User: My target is an Xcc1710-like domain-containing protein from Betaproteobacteria: MKLQEHQAASLHTITAYGDNWIAVNNQSTEGSLLVMPEGMLQAWRPKQWQDISAEDFQPMIEAKPDLVILGTGAQQRFLHPRLASQIATRGIGLECMATPAACRTYNILMAEGRKVLAALLPMHA

My starting design is a 66-residue minibinder: MRFESPEEQREFERFALREARKRALAQGKSPEEFRELLEITPYAALLLLGGRTREHYYREWLALRQ

Predicted structure:
Amino acid sequence: MKLQEHQAASLHTITAYGDNWIAVNNQSTEGSLLVMPEGMLQAWRPKQWQDISAEDFQPMIEAKPDLVILGTGAQQRFLHPRLASQIATRGIGLECMATPAACRTYNILMAEGRKVLAALLPMHA
Amino acid sequence: MRFESPEEQREFERFALREARKRALAQGKSPEEFRELLEITPYAALLLLGGRTREHYYREWLALRQ
Repeated sequence: MKLQEHQAASLHTITAYGDNWIAVNNQSTEGSLLVMPEGMLQAWRPKQWQDISAEDFQPMIEAKPDLVILGTGAQQRFLHPRLASQIATRGIGLECMATPAACRTYNILMAEGRKVLAALLPMHA
Repeated sequence: MRFESPEEQREFERFALREARKRALAQGKSPEEFRELLEITPYAALLLLGGRTREHYYREWLALRQ
């Protein structure tokens, strides 16, 4: 079945993920990733959950999405309120969830045309 | 989000589930479609159906309890 090729050919679709990589449109990148349906597709600096700092949210603030989906790796983790406030005070929604859930949620929001940004740690992060 | 007790947290979780179910019905989702969304996570289901984060619904819930 080739239906998804028409719908996702030009959009950044998360197609797979693993311990230290995430694939967009069947092209994998090692490490953490920032992705939006159009435009942004770039390495994200934090390699592990504990590496996340306030400056790591700046690319998201500059991209001005309506919503950020933060993929926290293999298990759900909770972002310190000080860090979460980096984007909450700009009116940008934030949801944190384990990376498998984040990838599924991002792809659905993308297909609906939402201005969503996924900030993803890989599974082993 | 802050809860004064585990019981209060469960009250909010029930509220969040009711909000997700209400929106699934309004959008014509079948019970199976709603269950599939919940299997991602309950808060993902609420986000996908309601368009807002759990923090938004938490603030609404607090306002209703005033």

What does the binding site look like?

Reply: The target offers strand residues, including Leu67, Gly93, Leu94, Glu95 and Met97, beside a helical surface bearing Ala101, Arg104, Thr105, Ile108 and Leu109. The binder meets the helical surface with Ile40 and Leu48, and the strands with Ala44, Leu47, Thr53 and Arg54. All structures and binding effects here are computed, not measured.

User: Call the best design so far the reference. If it acquires Arg54→Ser, which way would binding move?

Reply: Arg54, in binder helix 4, packs against target Glu95, forms a salt bridge and a backbone hydrogen bond with it, and hydrogen-bonds to the backbone of target Cys96. With serine, predicted binding moves upward, and this mutant becomes the reference. Ser54 keeps the backbone bond to Glu95 and adds a side-chain hydrogen bond to it, so a short polar group may suit this spot better than a long, flexible one. Binder Met1 also gains target Phe78, while binder Thr53 loses Glu95.

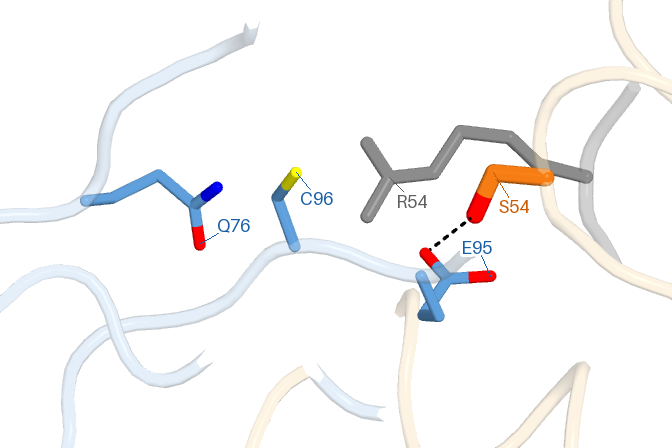
Arg54→Ser beside target Gln76, Glu95 and Cys96, with the old side chain gray, the new one orange and target residues blue. The close-ups each come from a single predicted structure, whose polar contacts are dashed; the text counts only contacts that most of the models share.

User: Imagine a version differing from the reference only by Glu36→Asp. How would its affinity compare?

Reply: Glu36, in binder helix 2, only grazes target Arg104. Predicted affinity is comparable, so the reference stays. Aspartate keeps both the charge and the marginal contact.

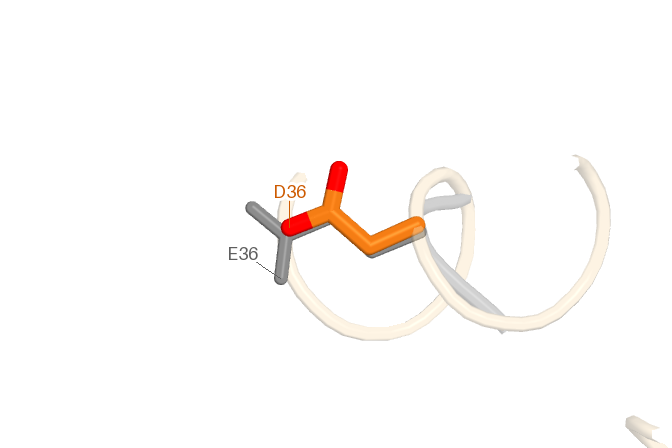
Glu36→Asp, with no target residue near enough to draw.

User: Will the target be bound less tightly after Thr53→Arg?

Reply: Thr53 sits in a binder loop against target Gly93. Yes, much less tightly, by prediction, so threonine stays. Arginine still touches Gly93, and binder Gln9 gains target Phe78, so the contacts don't explain the drop.

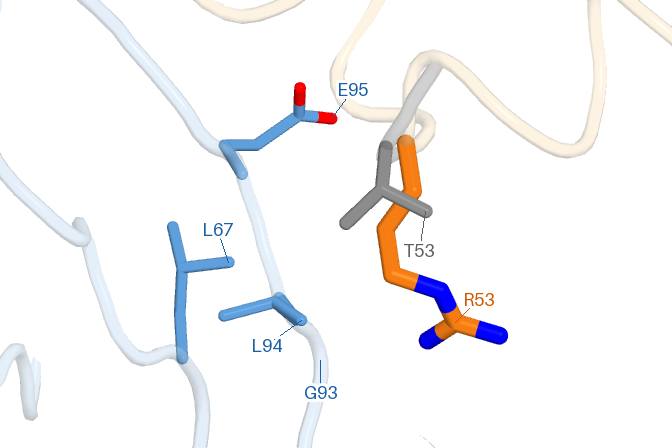
Thr53→Arg beside target Leu67, Gly93, Leu94 and Glu95.

User: What's the verdict on Leu48→Ile?

Reply: Leu48, in binder helix 3, rests on target Thr105, Ile108 and Leu109. The verdict is favourable: modelled binding improves greatly, and the mutation is carried forward. Isoleucine touches the same residues, so the contacts alone don't account for the gain. Its branch lies closer to the backbone, which may fit this largely nonpolar surface more snugly.

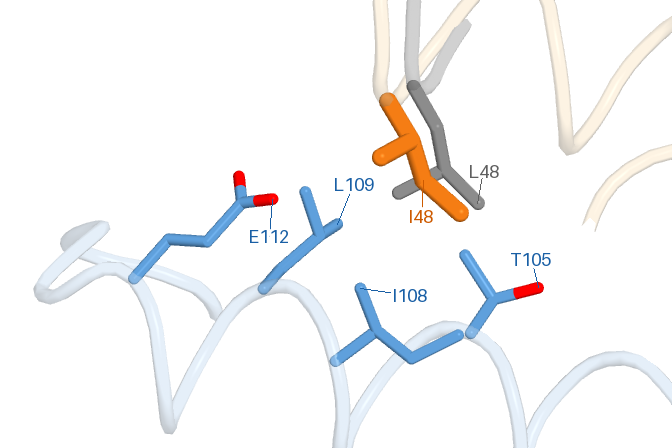
Leu48→Ile beside target Thr105, Ile108, Leu109 and Glu112.

User: Would the Lys22→Arg mutant hurt the binder's grip?

Reply: Lys22, in binder helix 1, has no lasting contact with the target. No, binding is expected to hold steady, and lysine stays. Arginine is also off the interface, although a backbone hydrogen bond appears between binder Gly51 and target Arg114.

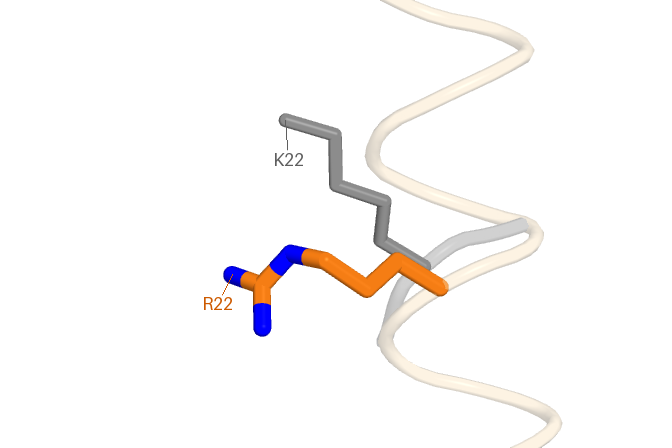
Lys22→Arg, with no target residue within drawing range.

User: Choose one label for Leu47→Tyr: beneficial, detrimental or neutral.

Reply: Leu47, in binder helix 3, lies against target Leu67 and Glu95. The predicted label is detrimental, so leucine remains. Tyrosine keeps Leu67 but trades Glu95 for target Leu109. Binder Ile48 gains a backbone hydrogen bond to target Arg114 but loses Thr105, and binder Thr53 loses target Leu94. The larger ring may disturb its neighbours' packing.

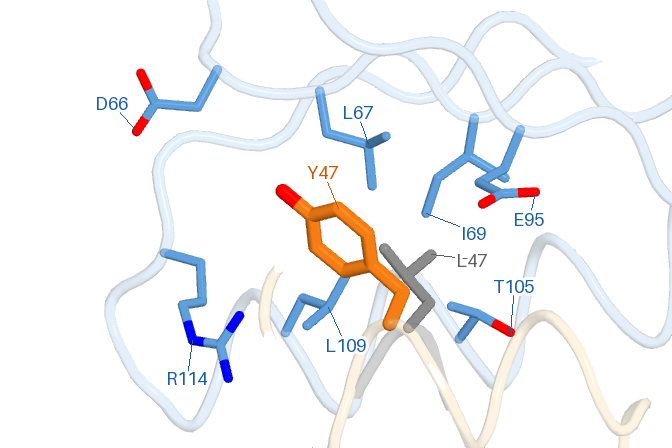
Leu47→Tyr among target residues including Leu67, Glu95, Thr105, Leu109 and Arg114.

User: Suppose the reference acquires Ala44→Tyr. In which direction would binding go?

Reply: In this reference Ala44, on binder helix 3, just brushes target Met97 and Thr105. Predicted binding goes sharply downward, so alanine stays. Tyrosine packs against target Glu95 and Met97 and hydrogen-bonds to Gln76 and the Cys96 backbone, while binder Arg2 gains target Phe78. However, binder Leu47 and Thr53 lose target Leu67 and Leu94, respectively. The ring probably makes its contacts at the expense of the surrounding fit.

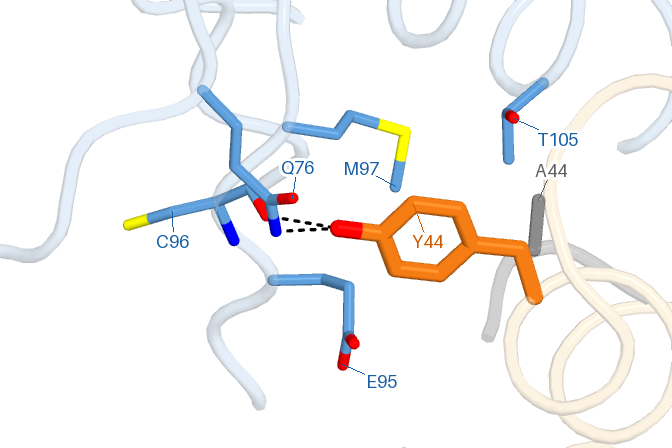
Ala44→Tyr beside target Gln76, Glu95, Cys96, Met97 and Thr105.

User: Picture the reference with only Ser54→Leu changed. How does its affinity compare?

Reply: Binder Ser54 hydrogen-bonds to target Glu95 through both backbone and side chain. Computed affinity is far lower with leucine, so serine is kept. The mutant has no reliably modelled placement, leaving its contacts unknown. Leucine's side chain is bulkier and cannot hydrogen-bond, which plausibly makes it a poor partner for a carboxylate.

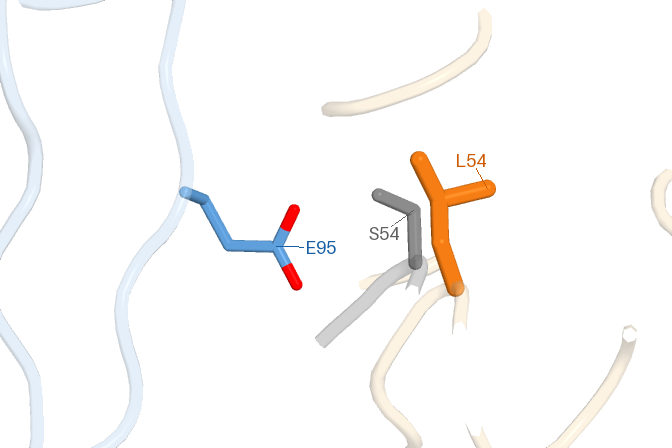
Ser54→Leu beside target Glu95.

User: Does Leu17→Val leave the target less tightly bound?

Reply: Leu17, in binder helix 1, makes no consistent target contact. No, the prediction is tighter binding, and this mutant becomes the reference. Valine doesn't engage the target either, but binder Phe3 now meets target Phe78. The effect may be indirect, perhaps through how the binder's N-terminal region settles.

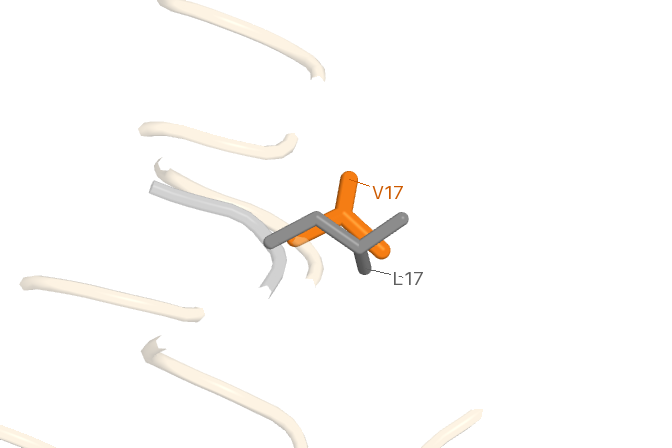
Leu17→Val, with no target residue close enough to show.

User: What is the call on Ala44→Glu?

Reply: Binder Ala44 now sits against target Met97. The call is unfavourable, with much weaker predicted binding, and the reference stands. Glutamate reaches target Ala101 and forms a salt bridge with Arg104. Binder Tyr43 gains target Gln76 and Glu95, and binder Leu47 gains target Thr105. Yet binder Arg2, Phe3 and Ile40 lose target Pro81, Phe78 and Ala101, respectively. A salt bridge apparently cannot pay for fitting a larger side chain here.

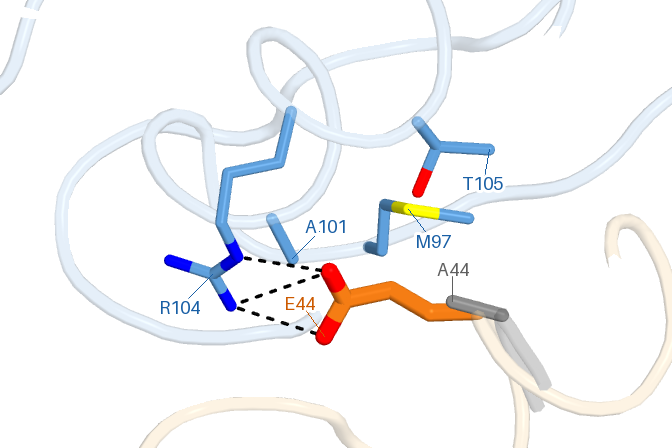
Ala44→Glu beside target Met97, Ala101, Arg104 and Thr105.

User: Would Ala44→Phe, replacing that same methyl group against target Met97, hurt the grip?

Reply: Yes, it is predicted to weaken binding greatly, so alanine remains. No dependable arrangement of the complex emerges, so crowding by the ring is only an inference, though it agrees with the tyrosine and glutamate results.

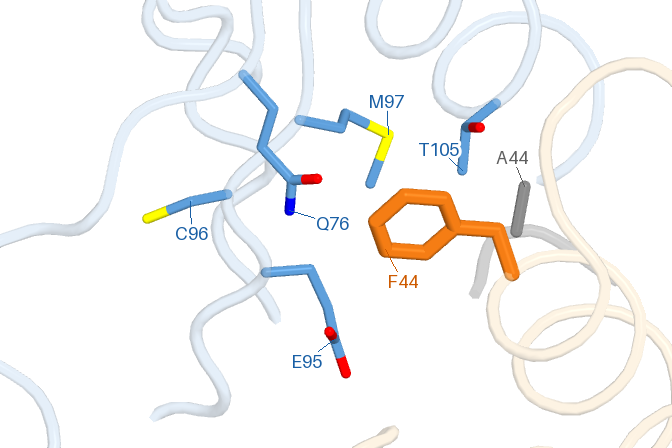
Ala44→Phe beside target Gln76, Glu95, Cys96, Met97 and Thr105.

User: Is Ile40→Gly beneficial, detrimental or neutral?

Reply: Ile40, in binder helix 2, leans on target Ala101 and Arg104. The mutation is strongly detrimental in the predictions and is not kept. Glycine holds no stable target contact, and binder Arg2, Phe3 and Ile48 lose target Pro81, Phe78 and Leu109, respectively. Binder Gln9 picks up Phe78, and binder Tyr43 picks up target Gln76 and Glu95. Removing the side chain likely costs nonpolar packing and may loosen the helix.

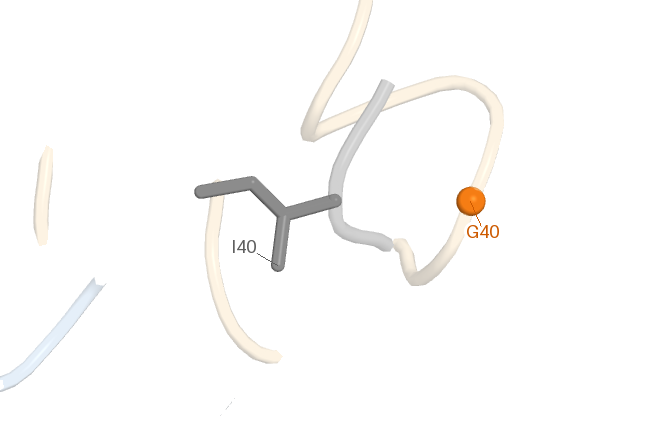
Ile40→Gly, with the old binder laid onto the new pose and no target residue near enough to draw.

User: If the reference takes on Trp61→Phe, where would binding move?

Reply: Trp61, in binder helix 4, has no persistent contact with the target. Predicted binding stays about flat, and tryptophan is retained. Phenylalanine makes no such contact either, which probably explains why the smaller ring is tolerated.

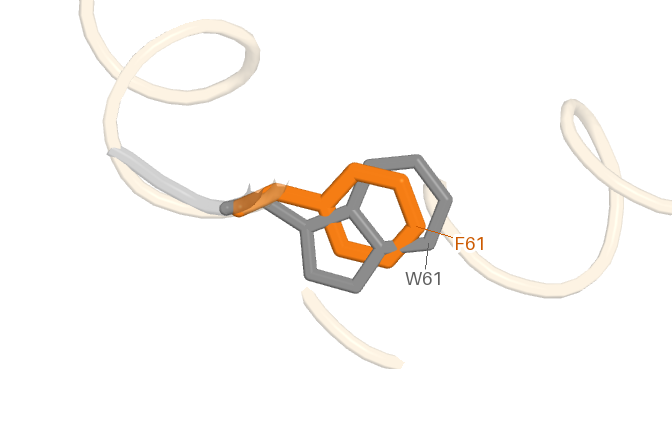
Trp61→Phe, with no target residue in drawing range.

User: Imagine Ile40→His as the only difference from the reference. How would affinity compare?

Reply: Binder Ile40 lies against target Ala101 and Arg104. Modelled affinity is far lower for the mutant, so isoleucine stays. Histidine keeps Ala101 but not Arg104. Target Leu109 passes from binder Ile48 to Leu47, and binder Tyr43 gains target Gln76. Together with glycine, this suggests the position needs aliphatic bulk that a polar ring cannot supply.

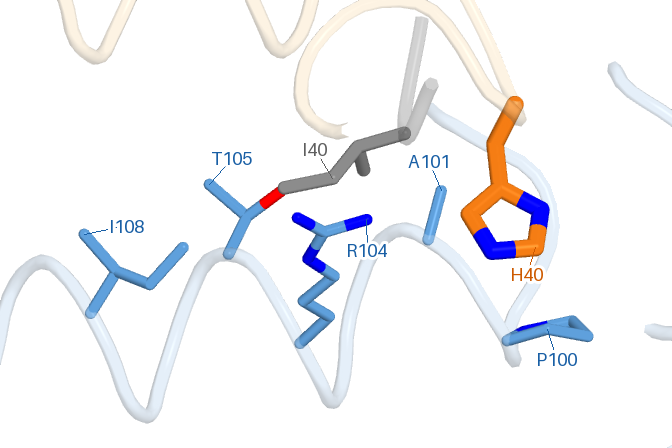
Ile40→His beside target Pro100, Ala101, Arg104, Thr105 and Ile108.

User: Will the target be held less tightly after Arg2→Met?

Reply: Arg2, in the binder's N-terminal loop, rests against target Pro81. No, about equally tightly, by prediction, so the reference is unchanged. Methionine keeps Pro81 and adds target Phe78, a contact that seems to bring little net benefit.

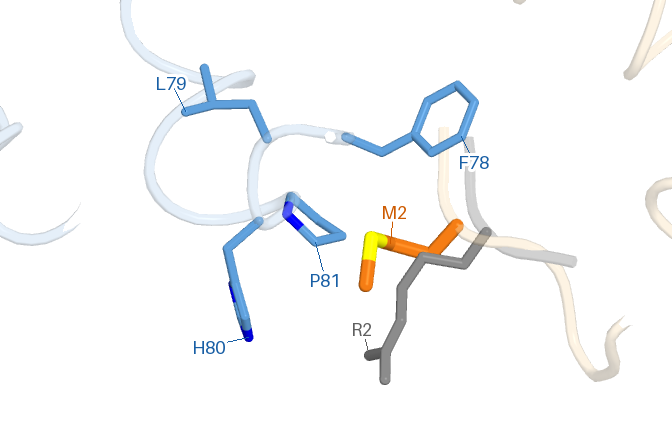
Arg2→Met beside target Phe78, Leu79, His80 and Pro81.

User: What's the verdict on Ala44→Ile?

Reply: Binder Ala44 touches target Met97 in the reference. The verdict is unfavourable, with far weaker computed binding, so alanine is kept. Isoleucine keeps Met97 and adds target Glu95 and Thr105. Binder Glu36 gains a backbone hydrogen bond to target Arg104, and binder Leu47 reaches target Leu109. However, binder Met1 and Phe3 both lose target Phe78, and binder Ile40 loses target Ala101. Aromatic, charged and aliphatic replacements all fare badly, which points to a lack of room.

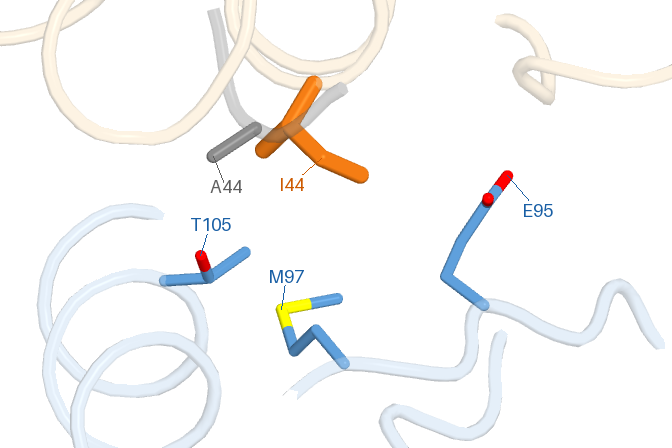
Ala44→Ile beside target Glu95, Met97 and Thr105.

User: Would the Arg2→Glu mutant hurt the binder's grip on the target?

Reply: This reverses the charge of the binder loop residue touching target Pro81. No, binding is expected to stay about the same, and arginine remains. Glutamate still contacts Pro81. Positive, uncharged and negative side chains fare alike here, so charge probably matters little.

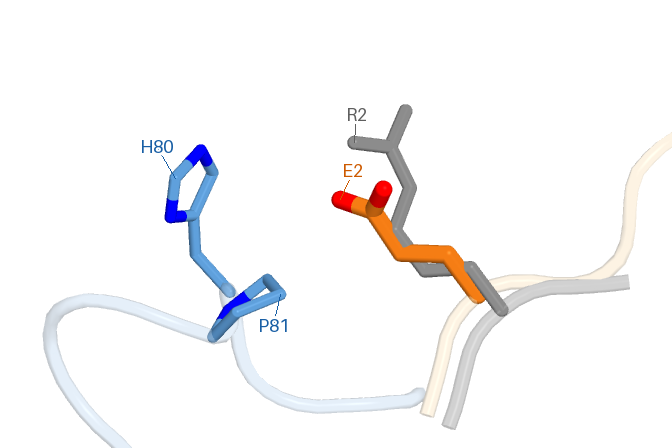
Arg2→Glu beside target His80 and Pro81.

User: Which design ranks best overall?

Reply: The Leu17→Val/Leu48→Ile/Arg54→Ser mutant, which has a confidently modelled interface and is predicted to bind far better than the starting design. Its sequence is: MRFESPEEQREFERFAVREARKRALAQGKSPEEFRELLEITPYAALLILGGRTSEHYYREWLALRQ

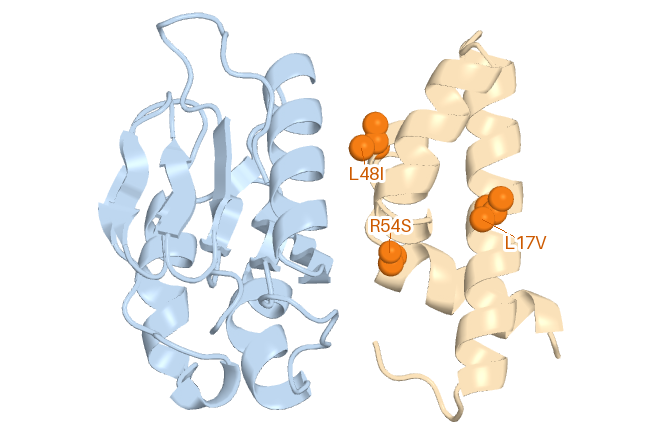
The whole final complex, with the target pale blue, the binder pale orange and the Leu17→Val/Leu48→Ile/Arg54→Ser side chains as orange spheres.

User: What does this target want from a binder?

Reply: The predictions favour a closely fitted aliphatic face. Binder Ile40 covers target Ala101 and Arg104, binder Leu47 meets target Leu67 and Glu95, and binder Ile48 rests on target Thr105, Ile108 and Leu109, where it does far better than leucine. Among them, binder position 44 does best as a small alanine against target Met97.

Beside that face, the predictions favour short polar side chains: binder Thr53 against target Gly93, and binder Ser54 hydrogen-bonded to target Glu95. The binder's first three residues add contacts with target Phe78 and Pro81, and valine is preferred to leucine at binder position 17, probably for an indirect reason. Binder positions 2, 22, 36 and 61 tolerate the substitutions tried.

In the binder, the predictions argue against larger side chains at 44, glycine or histidine at 40, tyrosine at 47, arginine at 53 and leucine at 54. An extra hydrogen bond or salt bridge is no guarantee of better predicted binding, especially when the surrounding packing suffers.